# Fitting an antibody Fv to FliW

An arginine on a loop of the bacterial flagellar assembly factor FliW meets a pair of acidic side chains from the starting antibody. Beside it lie exposed leucines, and farther along is a hydrophobic patch bordered by polar residues.

Target sequence: MKFVNQLIGEIEVSNEKVIDFPHGIIGFENHKKFAIVNNTNYKPFCWLISLDQNDFAIPVVNPFLLIREYHKQFPRELMEELKENESNYEVLCVVNPKGSNGSVTLNLKGPILIDYIKQEGRQIILTAEILSVSYPLN

Starting Fv: VH: EVQLLESGGGLVQPGGSLRLTCATSGFTFNQISMSWVRQAPGKGLEWVSSYRIRQIDIYYADSVKGRFTISRDNSKSTLSLHMNSLRAEDSALYFCAKDEMTIMNPELIDSWGQGTLVTVSS VL: DIQMTQSPSTLSASVGDRVTITCRASQSVFYTLAWYQQKPGKAPKLLIYTADELQSGVPSRFSGSGSGTEFTLTISSLQPDDFATYYCQHPGIPPYTFGQGTKVEIK

Structure prediction before any mutation:
Amino acid sequence: MKFVNQLIGEIEVSNEKVIDFPHGIIGFENHKKFAIVNNTNYKPFCWLISLDQNDFAIPVVNPFLLIREYHKQFPRELMEELKENESNYEVLCVVNPKGSNGSVTLNLKGPILIDYIKQEGRQIILTAEILSVSYPLN
Amino acid sequence: EVQLLESGGGLVQPGGSLRLTCATSGFTFNQISMSWVRQAPGKGLEWVSSYRIRQIDIYYADSVKGRFTISRDNSKSTLSLHMNSLRAEDSALYFCAKDEMTIMNPELIDSWGQGTLVTVSS
Amino acid sequence: DIQMTQSPSTLSASVGDRVTITCRASQSVFYTLAWYQQKPGKAPKLLIYTADELQSGVPSRFSGSGSGTEFTLTISSLQPDDFATYYCQHPGIPPYTFGQGTKVEIK
Repeated sequence: MKFVNQLIGEIEVSNEKVIDFPHGIIGFENHKKFAIVNNTNYKPFCWLISLDQNDFAIPVVNPFLLIREYHKQFPRELMEELKENESNYEVLCVVNPKGSNGSVTLNLKGPILIDYIKQEGRQIILTAEILSVSYPLN
Repeated sequence: EVQLLESGGGLVQPGGSLRLTCATSGFTFNQISMSWVRQAPGKGLEWVSSYRIRQIDIYYADSVKGRFTISRDNSKSTLSLHMNSLRAEDSALYFCAKDEMTIMNPELIDSWGQGTLVTVSS
Repeated sequence: DIQMTQSPSTLSASVGDRVTITCRASQSVFYTLAWYQQKPGKAPKLLIYTADELQSGVPSRFSGSGSGTEFTLTISSLQPDDFATYYCQHPGIPPYTFGQGTKVEIK
């Protein structure tokens, strides 16, 4: 199906690309359905595009490509569970392109887990004090 | 043990068509992204096409867009490359490749077949 | 598209030498860089992923480093089995781009 997002333009979204967020994303709770659209201009970043409203898209990235040893901040039991069917899942972090002093920042406390088999996303809240909701990438 | 076996290469005239097939075993085919990569004689590696499973996305190199079609058959655990309007510059050894589908190393080619040779006569 | 440029194109070395190959990306790819080894008549073999992680079964004399736009593959003490062509590659969202290759030859 075709969907028009004011920030990204017209996109093709098949039903198998729709990701449900039953509990939403903190700060964006009025958005429950998303699609992931690849951003070929700024790899490895992608767009998480709301299908509920046409004026919302947020950049996301697999944090393991950027932050060494970030996986150690995840609960061990969760990581073990994910590794049993690892090809089903993806972990993404929300990117803020307009952070303080113009820095691009990454929310390391609230990673998003995508389950591609269920077509569901949920936000995981990590508790380690060293993690930042505004980690600078520069 | 992961096995990837390409077939369907051969000699073809310019403008002709071929269908390459990659038979696979040793992994769960329908959960793993796969690619075609080619190598012209004496030249480097050139990515051709990918079939990504997670977002069900299909990608082509600009040099082959509109002429080549990647497909997969989950019931036979096979990847195919349908090549049309072949040109001399398409002559190469064509490798089938699979990704390691981990949460920390997504979209990383970790296994390759031995390749099938395509020669487009001048 | 991201361009991957390797240097040198060809390198002559003796057994026991330290060998360094570089790869430059036309824009930042962070740590998303892999290195492959290809021996004559063989399929490529993954050596290094995420810039500096060794693939299982790869000898420890191989190492990778770098991030962003500049990356290095190092062989600390060259062995006879290491004479091959080496490619860098940016994995992730296609298009995948390979460097043009570096042939390591016996001196």

All structures and mutation effects here are inferred from computational predictions, not measured. Antibody residues are marked HC (heavy chain) or LC (light chain) and numbered sequentially along each; unmarked residues belong to FliW. Each round mutates the template, the best design so far.

## Round 1

HC Ile103Val shortens a residue lying against Phe64, Met79, Leu82, Glu86 and Tyr89. LC Tyr31Phe alters a contact with Leu65, Leu66 and Arg68, and LC Pro94Tyr a backbone partner of Lys43.

Together they decrease predicted affinity. The LC positions keep their contacts, but HC Val103 gives up Met79 and backbone hydrogen bonds to Asn62 and Glu86. No single mutation can be blamed.

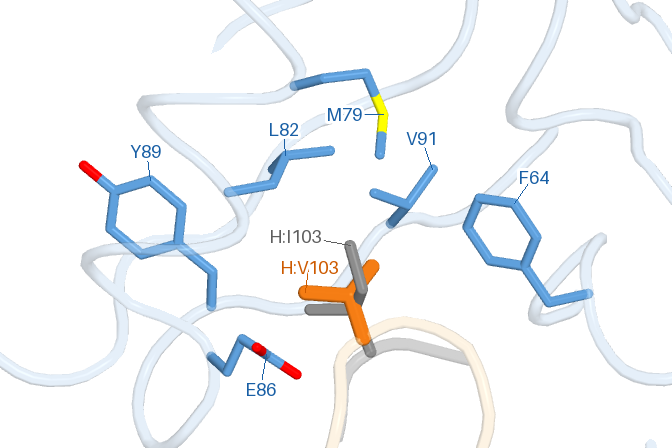
HC Ile103Val among Phe64, Leu82 and Tyr89, with the old side chain gray, the new orange and FliW residues blue. Throughout, dashed lines are the polar contacts of just the one model drawn; some don't hold up in repeat predictions, and the text doesn't count them.

## Round 2

HC Met101Arg replaces a contact with Ser87, and LC Phe30Glu a ring resting on Pro44, Phe45 and Leu66.

Per the model, the pair probably lowers affinity sharply. The antibody shifts, the arginine finds no stable partner, and the glutamate only grazes Leu65 and Leu66, a surface likely too nonpolar for it.

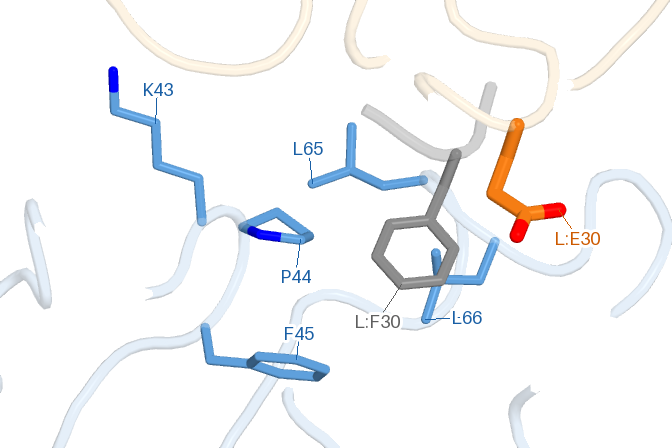
LC Phe30Glu beside Pro44, Phe45 and Leu66.

## Round 3

LC Phe30Met removes the same ring, while HC Ile32Leu changes a marginal neighbor of Ser87.

These mutations severely compromise computed affinity. The leucine remains marginal, and the methionine retains only Leu66, suggesting that a flexible hydrophobic chain cannot replace an aromatic face here.

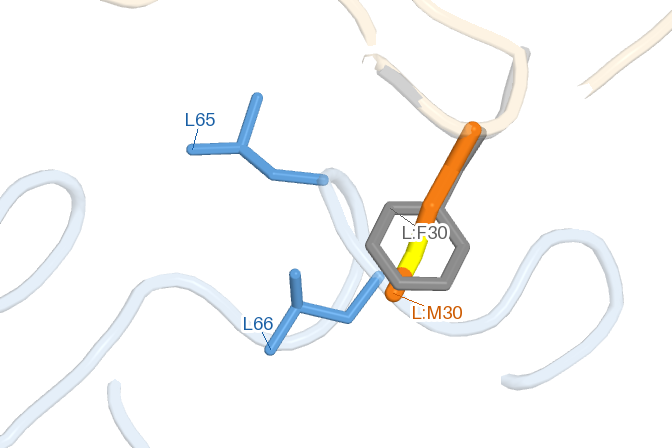
LC Phe30Met near Leu65 and Leu66, with the old binder superimposed on the new pose.

## Round 4

HC Gln31Asp replaces a hydrogen-bond partner of Ser87, and HC Arg52Asp a residue that brushes Asn38.

The variant is expected to bind far less avidly than the template. The Ser87 bond disappears, and neither aspartate engages firmly. Added negative charge may be unwelcome at a site containing Glu86 and Glu90.

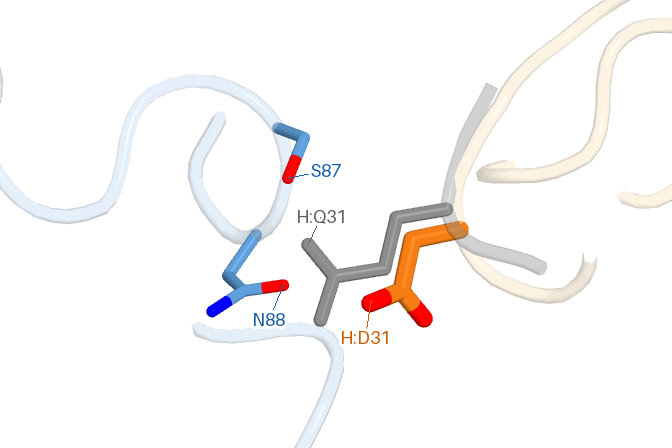
HC Gln31Asp beside Ser87 and Asn88.

## Round 5

LC Gln27Pro alters a faint contact with Asn41, and LC Glu53Asp shortens a salt-bridge partner of Arg68.

Engineered into the template, they roughly preserve modelled binding and are not retained. The proline makes no lasting contact, while the aspartate keeps the bridge, so either acid seems adequate.

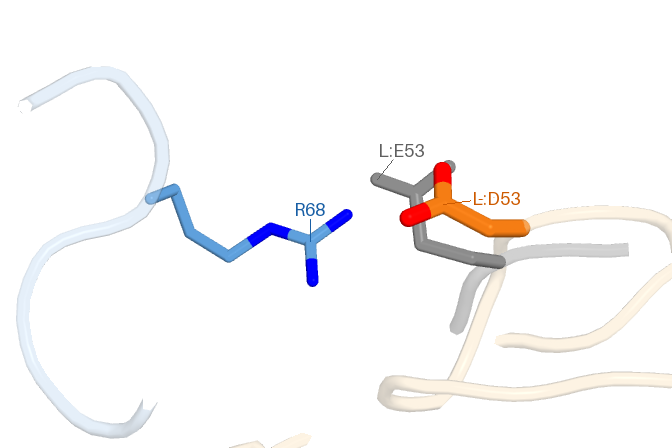
LC Glu53Asp opposite Arg68.

## Round 6

HC Arg52Ser changes the neighbor of Asn38, LC Tyr31Glu the ring on Leu65, Leu66 and Arg68, and LC Pro95Asp a backbone partner of Lys43.

The changes decrease predicted affinity. The aspartate still holds Lys43, but the serine has no steady partner and the glutamate merely skims the ring's former neighbors. Lost aromatic packing plausibly contributes.

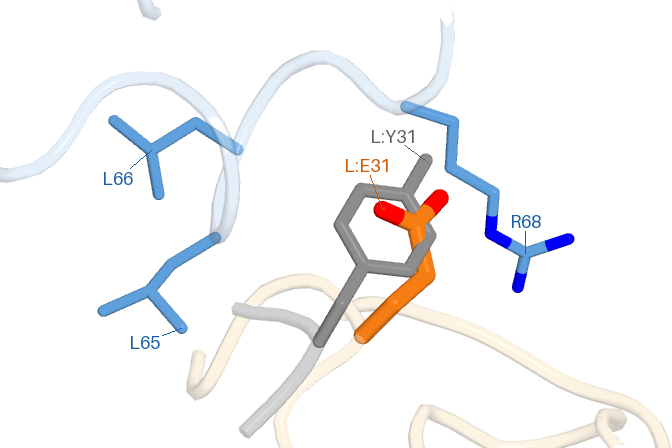
LC Tyr31Glu beside Leu65, Leu66 and Arg68.

## Round 7

HC Ile53Gln changes a residue without a regular target partner, and HC Met101Ala trims the side chain against Ser87.

Per the model, this probably boosts affinity, and the variant becomes the template. The glutamine stays unengaged, the alanine scarcely reaches Ser87, and HC Ile56 gains packing against Lys17. These contacts do not clearly explain the gain.

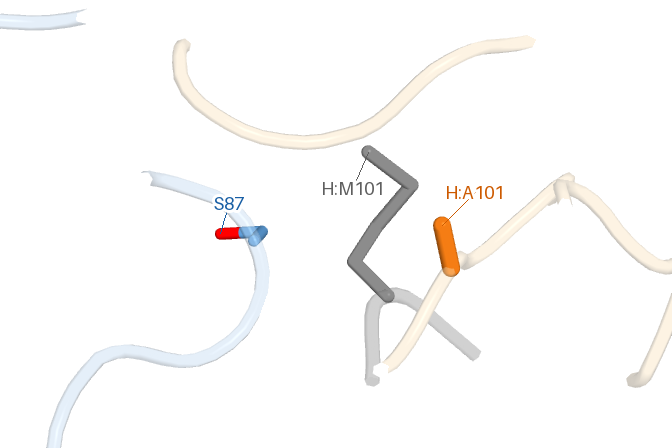
HC Met101Ala beside Ser87.

## Round 8

HC Arg54His replaces an arginine that pairs with Glu90, bonds to the Tyr89 backbone and leans on Tyr116. HC Asp57Glu lengthens a hydrogen-bond partner of Asn38, and LC Phe30Leu removes the ring on Pro44, Phe45 and Leu66.

The mutations compromise computed affinity. In a shifted pose, the histidine keeps Tyr116 but bonds to Asn88 instead, the glutamate only rests against Asn38, and the leucine meets Leu66 and Ile67. Any of the lost interactions could matter.

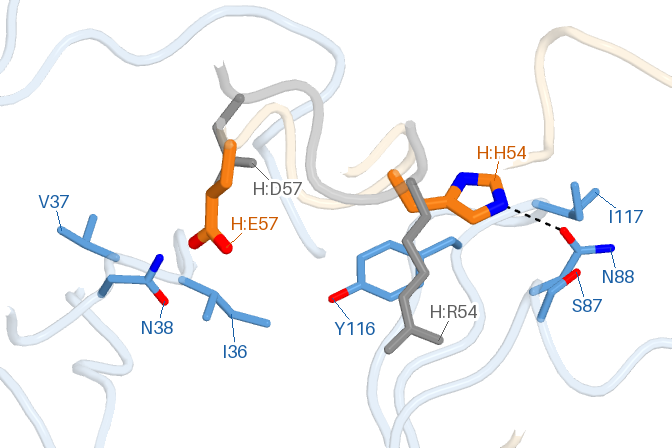
HC Arg54His and HC Asp57Glu near Asn38, Asn88 and Tyr116.

## Round 9

HC Arg54His removes that arginine again, now with HC Ile103Asp at the residue touching Phe64, Leu82, Glu86 and Tyr89.

This variant is predicted to bind far less avidly than the template. It cannot be placed reliably on FliW, so its contacts are unknown. The cost of burying a carboxylate among hydrophobic residues is a likely factor.

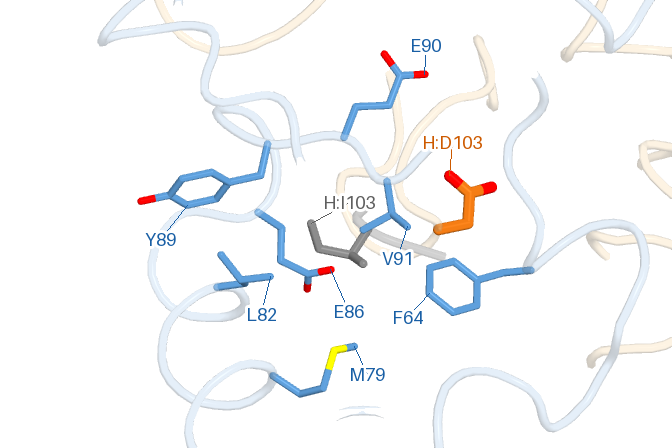
HC Ile103Asp, superimposed on the earlier pose, among Phe64, Leu82 and Tyr89.

## Round 10

HC Ile56Gln changes the residue against Glu16 and Lys17, and HC Asp57Leu the one bonded to Asn38.

Built into the template, they greatly loosen modelled binding. The glutamine keeps only Lys17 packing, and the leucine touches Val37 and Asn38 without a hydrogen bond. Reversing this nonpolar–polar pattern may mismatch both positions.

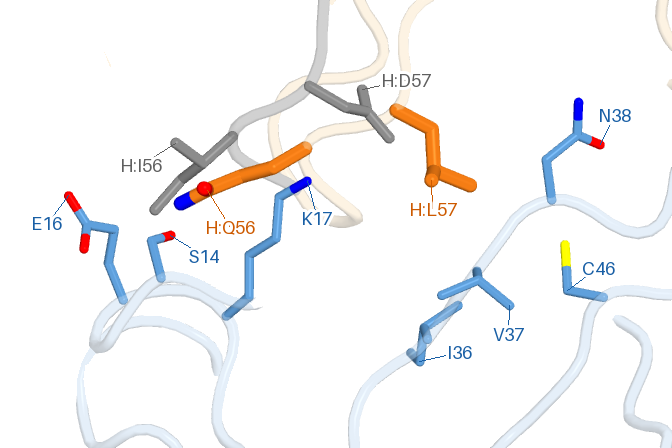
HC Ile56Gln and HC Asp57Leu near Glu16, Lys17, Val37 and Asn38.

## Round 11

HC Arg52Leu replaces a residue now hydrogen-bonded to Asn38, and HC Ala101Asn enlarges a slight contact with Ser87.

Predicted affinity is essentially unaltered, and the template stands. The leucine disengages, while the asparagine brushes Glu86 and Ser87. This arginine's bond appears dispensable, although new contacts elsewhere may compensate.

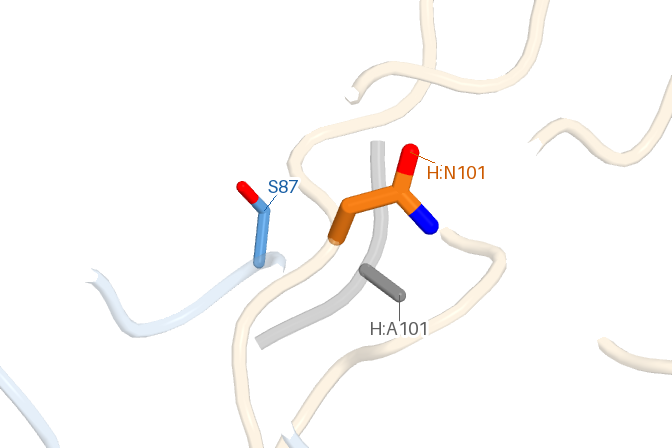
HC Ala101Asn beside Ser87.

## Round 12

LC Phe30Tyr modifies the ring on Pro44, Phe45 and Leu66. LC Gly92Phe adds a side chain at an unengaged position, and LC Ile93Phe replaces a contact with Asn38 and Lys43.

Per the model, the trio probably boosts affinity, and it joins the template. LC Tyr30 keeps only Leu66, but LC Phe92 covers Pro44, Leu65 and Leu66, and LC Phe93 lies against Lys43 and Pro44. Broader aromatic coverage is the likely benefit, though no mutation is isolated.

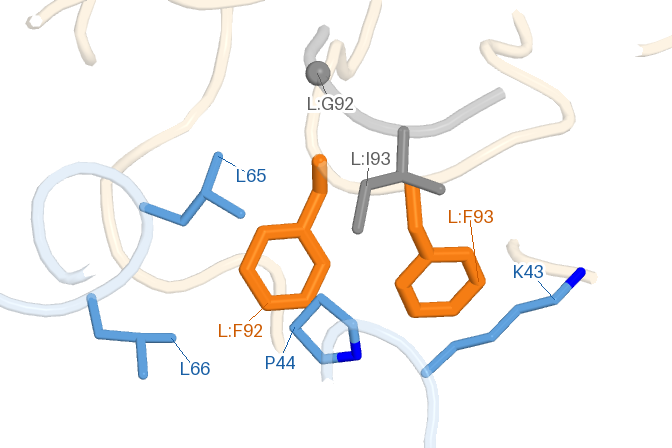
LC Gly92Phe and LC Ile93Phe near Lys43, Pro44, Leu65 and Leu66, with the old binder superimposed on the new pose.

## Round 13

HC Thr102Ser trims a contact with Glu86, HC Ile103Val shortens the residue on the Phe64 patch, and LC Pro91Thr changes a marginal neighbor of Leu65.

The mutations spare computed affinity but are not carried forward. The serine hydrogen-bonds to Glu86, the threonine stays marginal, and the valine keeps Leu82, Glu86 and Tyr89 while losing Phe64. A smaller hydrophobic residue seems tolerable in this combination.

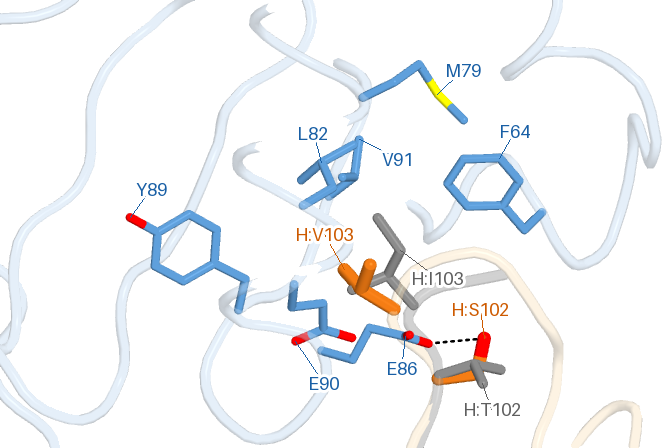
HC Thr102Ser and HC Ile103Val near Phe64, Leu82, Glu86 and Tyr89.

## Round 14

HC Ile103Thr places a hydroxyl on the same patch. HC Tyr59Leu and LC Thr50Val change residues that graze Asn38 and Arg68, respectively.

The variant is expected to bind less avidly than the template. The leucine stays peripheral, and the valine's backbone bonds to Arg68. The threonine bonds to the Tyr89 backbone but retains only Leu82 packing, probably a poor exchange.

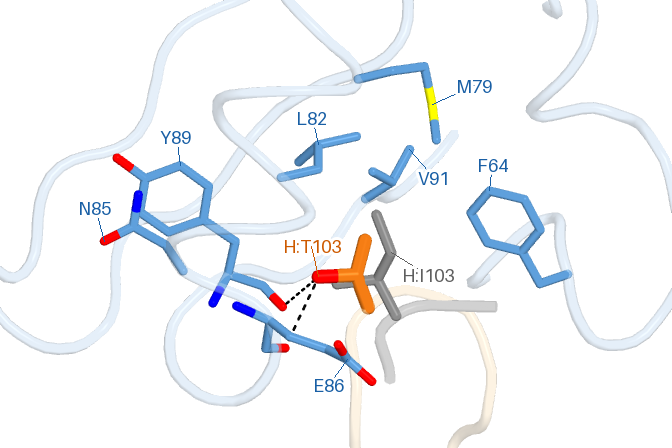
HC Ile103Thr among Phe64, Leu82, Glu86 and Tyr89.

## Round 15

HC Arg54Ile replaces the partner of Tyr116 and the Tyr89 backbone, HC Thr102Tyr enlarges a contact with Glu86, and LC Phe93Glu removes the ring on Lys43 and Pro44.

Introduced into the template, they loosen predicted binding. The tyrosine adds Lys83 and the glutamate keeps both neighbors, but the isoleucine retains only Tyr116, and HC Ile56 loses its packing against Glu16 and Lys17. These losses may outweigh the gains.

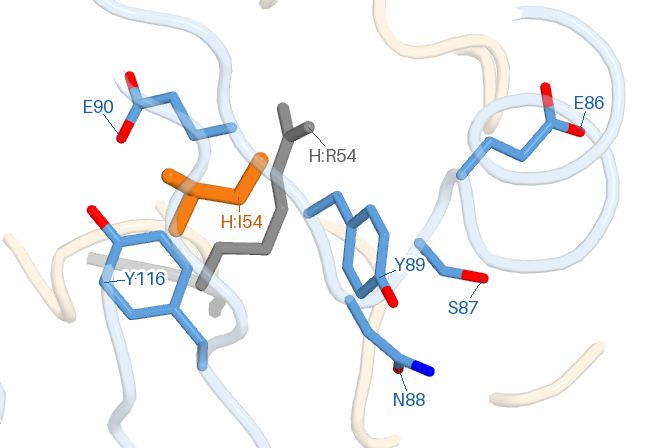
HC Arg54Ile near Tyr89, Glu90 and Tyr116.

## What FliW wants from a binder

The best design, from round 12, carries HC Ile53Gln, HC Met101Ala, LC Phe30Tyr, LC Gly92Phe and LC Ile93Phe. Its interface is confidently modelled, and its predicted binding improves on the start.

Final Fv: VH: EVQLLESGGGLVQPGGSLRLTCATSGFTFNQISMSWVRQAPGKGLEWVSSYRQRQIDIYYADSVKGRFTISRDNSKSTLSLHMNSLRAEDSALYFCAKDEATIMNPELIDSWGQGTLVTVSS VL: DIQMTQSPSTLSASVGDRVTITCRASQSVYYTLAWYQQKPGKAPKLLIYTADELQSGVPSRFSGSGSGTEFTLTISSLQPDDFATYYCQHPFFPPYTFGQGTKVEIK

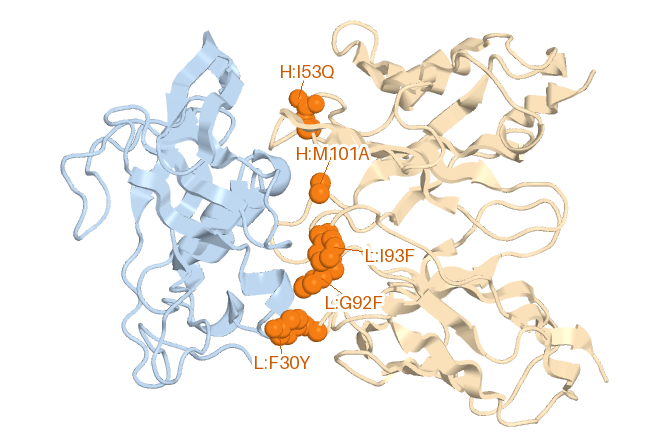
The final complex, with FliW pale blue, the antibody pale orange and mutated side chains as orange spheres.

Because every round combines mutations, preferences at single positions remain inferences. The predictions favor a branched hydrophobic residue at HC 103 against Phe64, Leu82 and Tyr89, and aromatic rings at LC 30, 31, 92 and 93 across Lys43, Pro44, Leu65, Leu66 and Arg68.

Around these contacts, they favor keeping HC Gln31 for Ser87, HC Arg54 for the Tyr89 backbone, HC Ile56 for Glu16 and Lys17, HC Asp57 for Asn38, and acids at LC 52 and 53 for Arg68. A small, neutral residue suffices at HC 101.

They disfavor polar residues at HC 103, nonaromatic residues at LC 30, acids facing Leu65 and Leu66, and paired aspartates at HC 31 and 52.